# A nanobody against a Burkholderia fimbrial-type adhesion domain

The starting design is a 125-residue nanobody that lays its CDR3 loop along a strand of the target, a fimbrial-type adhesion domain-containing protein from Burkholderia. Nothing here is measured in a lab: every structure and outcome comes from computation.

Target sequence: MPPVSAGKLNQAGATAGDTGFNIGLSCQSGSNVYVTLTDLTDPSNTSTNLSLVPGSTASDVKLRILRNGNPVGFGPDSADPGNPNQWLVGPSSSTSSIPLSAQYVSTGRVTPGTVKGAATFTLSYQ

Starting design: QVQLVESGGGSVQAGGSLRLSCAASGYTSGLYLMGWFRQAPGKEREGVAALSIPAGKTYYADSVKGRFTVSLDNAKNTVYLQMNSLKPEDTALYYCAASSYLLFGDDPFYLYNYWGQGTQVTVSA

Modelled complex:
């Protein structure tokens, strides 16, 4: 993601730095592919705000992941049907990627510094 | 288990070129970022270049931008570092690295969990 000035993030809820990415998949045979994202730094996090990794120096800023322009929530590292914030991607036979975006989001008055976030994902075939 | 094997290191005169290769084997479908790091004697290891998988978006340290090019051959699971206009300051042990995590933010050079053994690059004045 590109660097973004603290001025663009100077009030809670402000966003910037939107960057598209894809999760590449090797899907096993099944009916449908569902996915959950898990906050690696705080696996109990079920909000839409990704925690910053230790060593980040910016304050009052977090990251969000967008699906079709809407923030997704994080959930436990589980393949169980009905896992929190799990969503349908599509049929396993025709699904090879998950298109998403990442953005910075302020949670207050941002102070400058590095911003680092990490997540994992878990597939569920239902 | 992912294994990373570097090759292509060597000695060259300033202004010369080298191409490093990093062949990935094992469970490579779970990798989302691959990159090159370097460590000169008495210095901390630093990120040099990285690319996202499979999209191929590239990232460079300021010190190598315009001189080095990172690229991916998906068919061979091999990442390359083309190093042009080499300077004595580029002398270092170069490591290939990869991450199985989705990494976000303004620094693409953190939380790499797979590492190669390193290949030496020496640039003489």
């Amino acid at each position: 993601m590109p660097p973004v000035s603290a001025g663009k993030l100077n009030q809670a809820g402000a966003t910037a730095g939107d960057t598209g990415f894809n999760i590449g998949l090797s899907c096993q045979s099944g009916s449908n592919v569902y996915v959950t994202l898990t906050d690696l730094t705080d696996p109990s996090n079920t909000s839409t705000n990704l925690s910053l990794v230790p060593g980040s120096t910016a304050s009052d800023v977090k990251l969000r992941i967008l699906r079709n322009g809407n923030p997704v929530g994080f959930g436990p590292d589980s393949a169980d049907p009905g896992n929190p914030n799990q969503w349908l991607v599509g049929p396993s036979s025709s699904t090879s990627s998950i298109p998403l975006s990442a953005q910075y989001v302020s949670t207050g008055r941002v102070t400058p510094g590095t911003v680092k976030g990490a997540a994992t994902f878990t597939l569920s075939y239902q | 288990q992912v294994q990373l094997v570097e090759s292509g290191g060597g000695s060259v005169q300033a202004g010369g070129s080298l191409r490093l290769s990093c062949a990935a084997s094992g469970y490579t479908s779970g990798l989302y970022l691959m990159g090159w790091f370097r460590q000169a004697p008495g210095k901390e290891r630093e990120g040099v270049a990285a690319l996202s998988i499979p999209a191929g978006k590239t990232y460079y340290a300021d010190s190598v931008k315009g001189r080095f090019t990172v690229s991916l051959d998906n068919a061979k699971n091999t990442v390359y570092l083309q190093m042009n206009s080499l300077k004595p300051e580029d002398t270092a042990l170069y490591y290939c690295a990869a991450s199985s995590y989705l990494l976000f933010g303004d620094d693409p050079f953190y939380l790499y969990n797979y590492w190669g053994q390193g290949t030496q690059v020496t640039v003489s004045a």

Residues are numbered sequentially along each chain, without an antibody numbering scheme. Binder L102, F104, G105 and D106 make backbone hydrogen bonds with target A119, G117, M1 and V115, respectively. Binder Y32, Y101 and Y110 also touch the target, and binder D107 forms a salt bridge with target K116. Each round edits the binder and is compared with the working design, the best one so far.

## CDR3 along the target strand

What does F to G at position 104 do? Predicted binding is far weaker, and the edit is dropped. The CDR3 phenylalanine sits among target F21, L50, I65, A102 and G117, whereas the variant has no reliable placement. Glycine probably leaves this hydrophobic pocket empty and loosens the backbone that pairs with the strand.

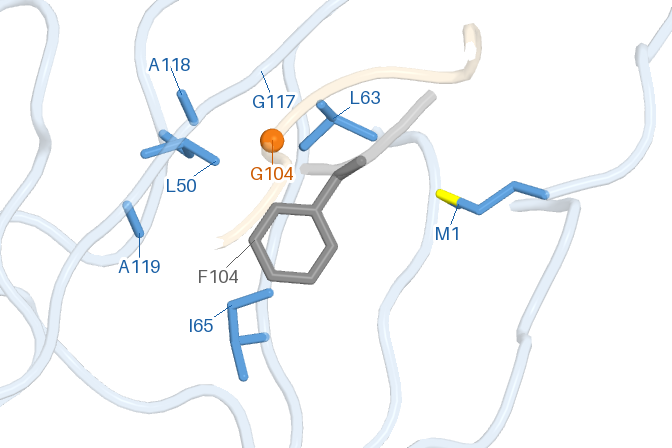
F to G at position 104, overlaid on the earlier pose near target L50, I65 and G117, with the old side chain gray, the new residue orange and the target blue. These views use one predicted model apiece and draw its polar contacts as dashes; the text follows the consensus of the predictions, so the two can differ.

How does Y to F at position 110 fare? It comes out ahead in the prediction and becomes the working design. The CDR3 tyrosine lies against target V53 and K116 and hydrogen bonds to the G117 backbone. Phenylalanine gives up that bond but rests against all three, while binder Y32 gains target I23 and binder D106 gains target T114. The ring may settle more snugly without its hydroxyl.

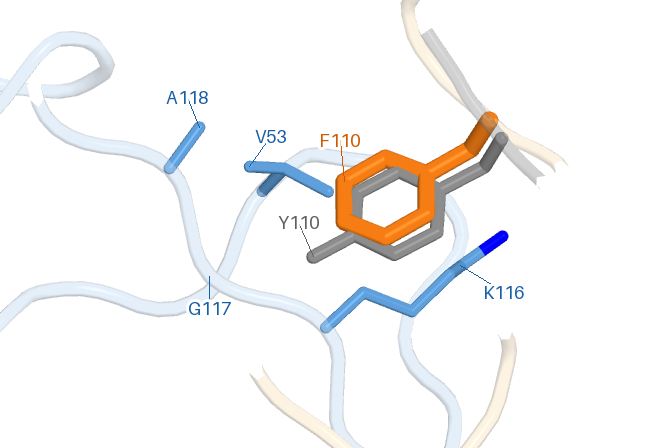
Y to F at position 110, beside target V53, K116 and G117.

What follows from G to V at position 105? The variant falls far behind in the prediction and is discarded. This CDR3 glycine shares a backbone hydrogen bond with target M1; with valine, the complex cannot be modelled with confidence. A branched side chain may crowd the spot or resist the bend that glycine allows.

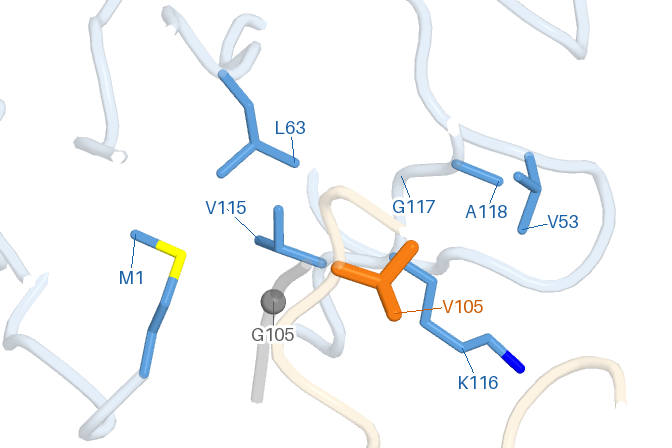
G to V at position 105, overlaid on the earlier pose near target M1, V115 and K116.

## CDR1 and the CDR3 side chains

What happens with Y to G at position 32, L to E at 103, D to K at 106 and F to Q at 110 together? Predicted binding is much weaker, so none is kept. Beforehand, binder Y32 in CDR1 touches target I23 and F121, L103 grazes target G117 and A118, D106 bonds to target V115, and F110 covers target V53, K116 and G117. Afterward, no dependable pose emerges. Two rings vanish and two charges change, so no single edit can be blamed.

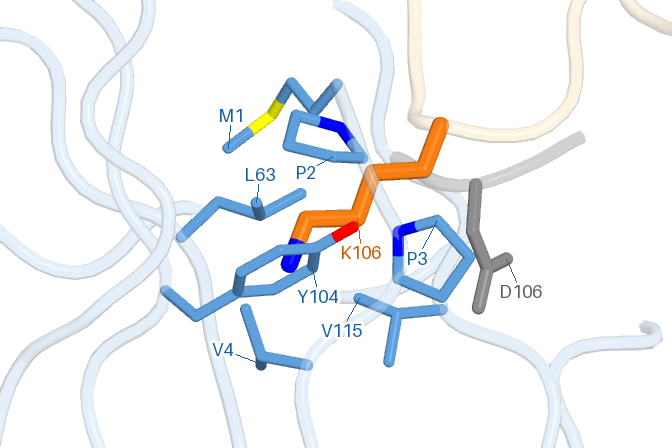
D to K at position 106, overlaid on the earlier pose near target M1, P3 and V115.

What about Y to F at position 32? The prediction is about level, and Y32 stays. Either ring touches target I23 and F121, suggesting that the hydroxyl adds little.

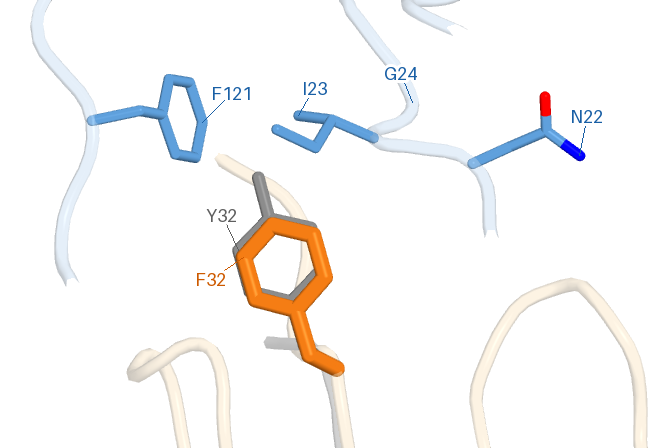
Y to F at position 32, beside target I23 and F121.

How do Y to F at position 32, Y to M at 101, F to W at 104 and D to N at 106 do as a set? They come out far behind in the prediction and are dropped. In the working design, binder Y101 leans on target L40 and T120, F104 fills its pocket, which also includes target L63, and Y32 and D106 sit as before. The variant's placement is uncertain. The position 32 edit is neutral alone, which points toward the other three. Tryptophan might overfill the pocket, but this round cannot isolate it.

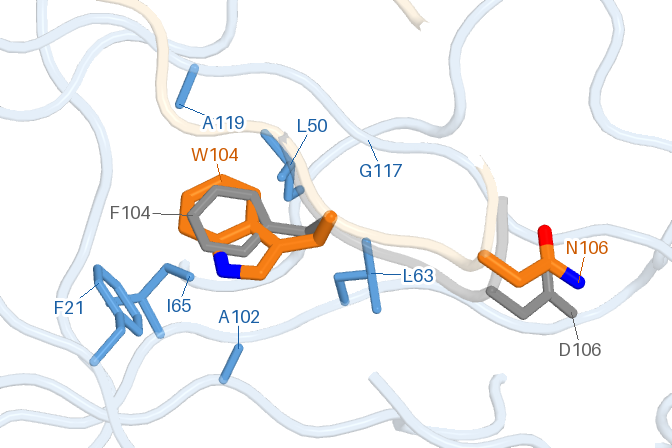
F to W at position 104 and D to N at 106, with target F21, L50, L63 and I65.

What is the effect of F to W at position 110? Predicted binding weakens sharply, and F110 remains. Tryptophan keeps target V53, K116 and G117 and adds A118, but binder F104 loses target L63 and binder D106 loses target T114. The larger ring may nudge the loop out of its seat, so an extra local contact need not mean a better interface.

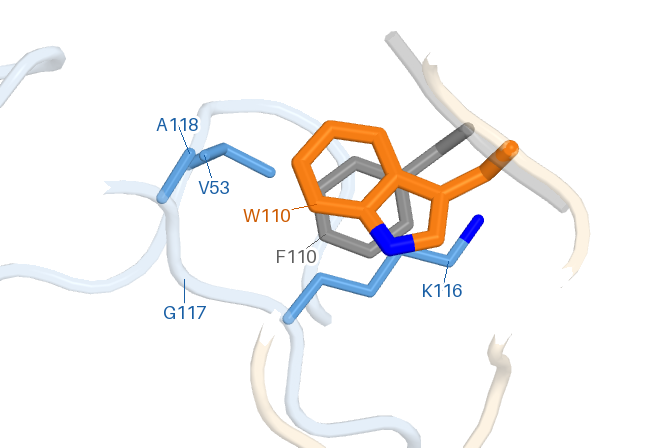
F to W at position 110, beside target V53, K116, G117 and A118.

Where does F to R at position 104 lead? It lands far behind in the prediction and is set aside. The phenylalanine's pocket contacts give way to a complex with no trustworthy pose. Burying a charge among nonpolar side chains is probably costly. Taken with the glycine result, this suggests that the pocket needs both bulk and hydrophobic character.

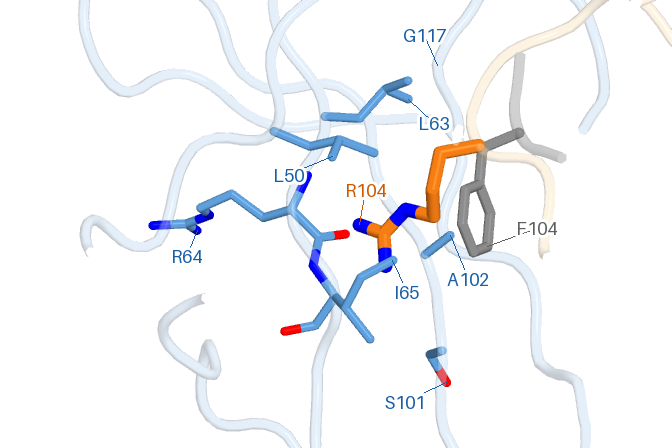
F to R at position 104, overlaid on the earlier pose near target L50, L63 and I65.

What does S to Y at position 29 bring? Predicted binding is essentially unchanged, so S29 stays. This CDR1 serine only brushes target S26, while tyrosine reaches target F121 and L123. The contacts do not explain why that added hydrophobic surface earns nothing.

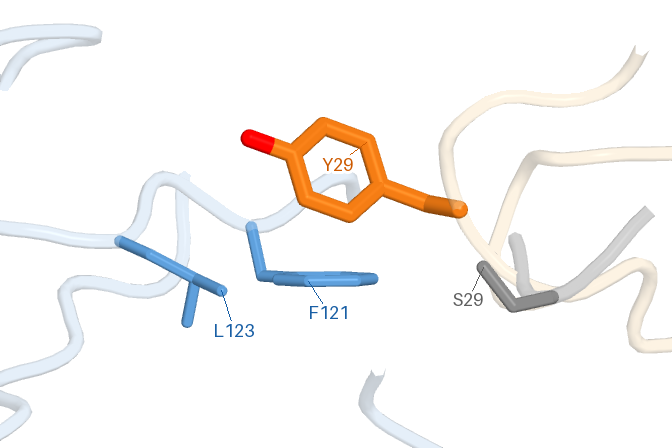
S to Y at position 29, with the old binder overlaid on the new pose near target F121 and L123.

How does F to V at position 110 compare? Predicted binding is far weaker, and the edit is dropped. Phenylalanine spans target V53, K116 and G117, but the valine variant finds no convincing position. Valine is probably too short to cover that surface. Since tryptophan also loses, size and shape seem to matter beyond hydrophobicity.

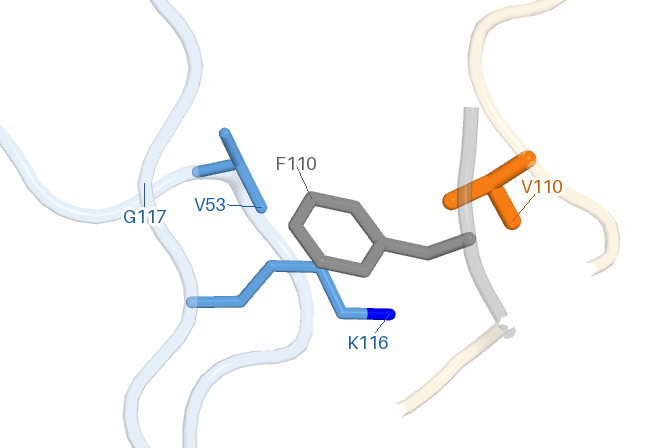
F to V at position 110, with target V53, K116 and G117.

What comes of combining L to S at position 102, F to N at 104, G to M at 105 and D to W at 106? The set trails far behind in the prediction and is discarded. These residues supply the backbone bonds to target A119, G117, M1 and V115, and binder L102 also nestles against target I23 and F121. The variant cannot be placed reliably. Making two hydrophobic side chains polar while enlarging two others plausibly disrupts the pairing, though their shares are unknown.

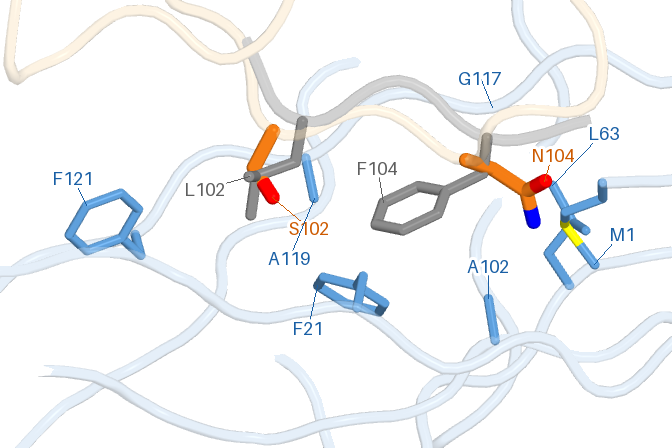
F to N at position 104 and L to S at 102, overlaid on the earlier pose near target F21, G117, A119 and F121.

## CDR2 and the flanks of the interface

What does K to D at position 57 change? The prediction hardly moves, and K57 stays. The CDR2 lysine skims target T19, and aspartate makes no lasting contact. Charge here appears to matter little.

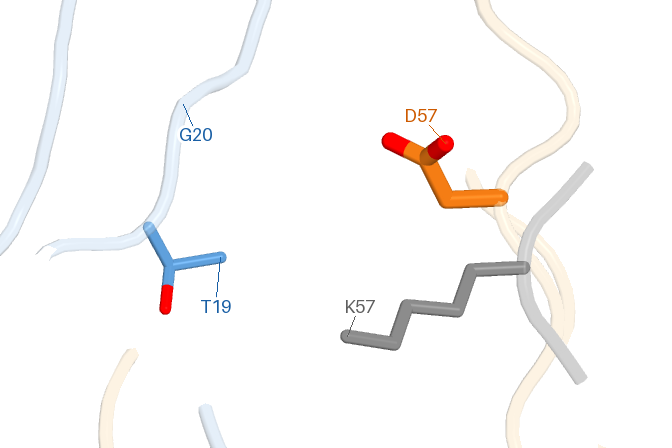
K to D at position 57, near target T19 and G20.

How does Y to V at position 101 turn out? Predicted binding is much weaker, so Y101 is retained. The CDR3 tyrosine rests on target L40 and T120, whereas valine only grazes these, A118 and A119. The pose shifts: binder L102 gains target F21, but binder Y32 loses target I23 and F121, and D106 loses target T114. The large ring probably helps hold the nanobody's orientation.

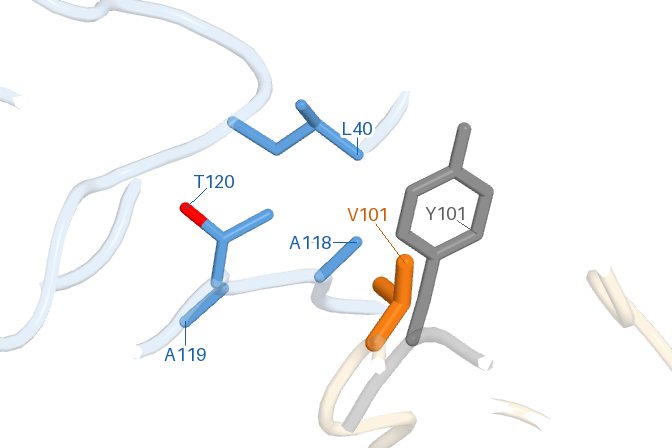
Y to V at position 101, beside target L40, A118, A119 and T120.

What happens with A to F at position 55? Predicted binding is far stronger, and this becomes the working design. The CDR2 alanine has no consistent contact, while phenylalanine reaches target M1, T19, G20 and F21. Neighboring binder P54 now touches target F21 and forms a backbone hydrogen bond with N22. Binder D106 gains target P3, though Y32 loses target I23. The ring seems to cover an unused patch and seat CDR2 against a second strand.

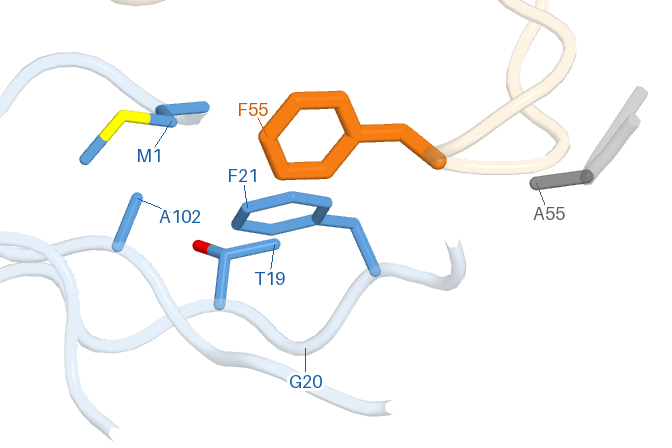
A to F at position 55, with the old binder overlaid on the new pose near target M1, T19, G20 and F21.

What results from Y to Q at position 32? The two designs are roughly even in the prediction, and Y32 stays. Tyrosine lies against target F121, which glutamine merely brushes, while binder L102 gains contact with target A119 and F121. That compensation may be why a ring is dispensable at position 32 in this design.

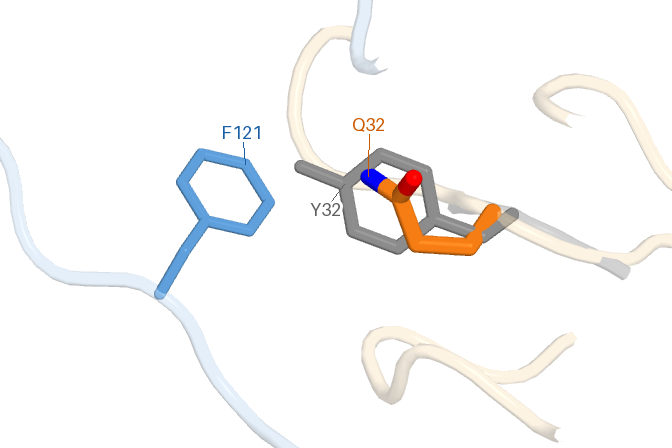
Y to Q at position 32, beside target F121.

How do M to L at position 34, S to N at 52, G to S at 56 and D to N at 106 fare together? They come out ahead in the prediction, and all four enter the working design. Position 34 in CDR1 and positions 52 and 56 in CDR2 make no stable target contact before or after. Binder N106 keeps the aspartate's bonds to target V115 and its contact with T114. It loses target P3 but sits closer against V115 and adds a hydrogen bond to the G113 backbone. Binder L102 also gains target F121, and L103 gains target A118.

Asparagine can donate hydrogen bonds to backbone carbonyls, which charged aspartate cannot, so it is a plausible contributor. However, it is never tested alone and also appears in an earlier losing set, and the other edits could help shape the loops.

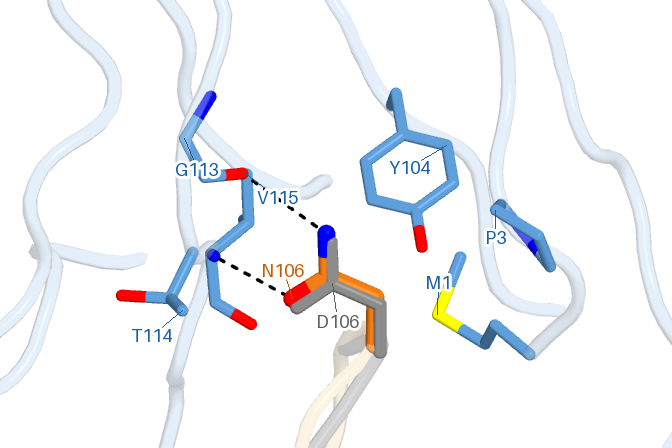
D to N at position 106, beside target G113, T114 and V115.

What about L to I at position 31? Predicted binding stays much the same, and L31 remains. Neither CDR1 side chain holds a contact with the target, which fits the lack of effect.

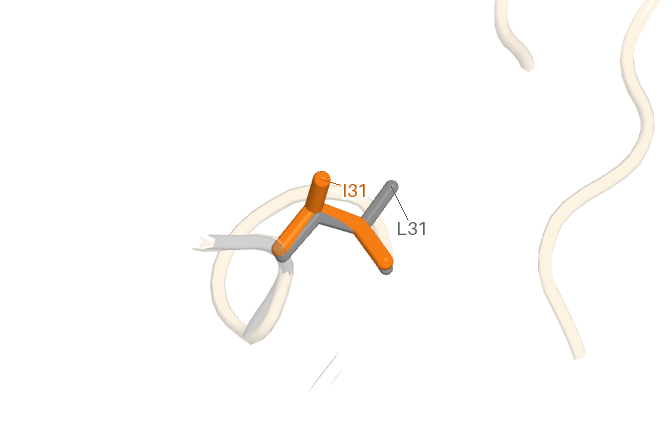
L to I at position 31, with no target residue close enough to draw.

## What the target asks of a binder

The best design carries Y to F at position 110, A to F at 55, M to L at 34, S to N at 52, G to S at 56 and D to N at 106. Its predicted binding is far stronger than the start's, and its interface is modelled with confidence.

Final design: QVQLVESGGGSVQAGGSLRLSCAASGYTSGLYLLGWFRQAPGKEREGVAALNIPFSKTYYADSVKGRFTVSLDNAKNTVYLQMNSLKPEDTALYYCAASSYLLFGNDPFFLYNYWGQGTQVTVSA

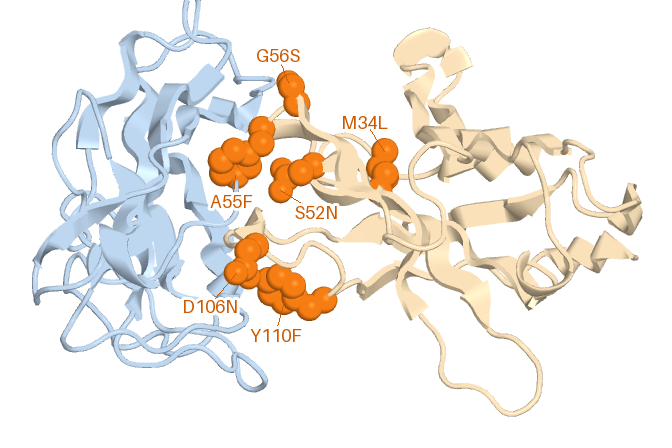
The final complex, with the target pale blue, the binder pale orange and the side chains that differ from the start as orange spheres.

The predictions favor a CDR3 whose backbone pairs with target V115, G117 and A119, supported by well-fitted hydrophobic side chains. They favor binder F104 in the pocket around target F21, L50 and I65, a large ring at 101 over target L40 and T120, and phenylalanine at 110 over target V53 and K116. Glycine suits position 105, and in CDR2 they favor phenylalanine at 55 against target M1 and T19 to F21. The evidence is less direct for leucine at 102 and asparagine at 106, which are only edited in groups.

The edits to avoid, by these predictions, are emptying or charging the pocket at 104, putting valine at 101 or 105, and going much larger or smaller than phenylalanine at 110. Binder positions 29, 31, 32 and 57 tolerate the single edits tried but show no predicted gain.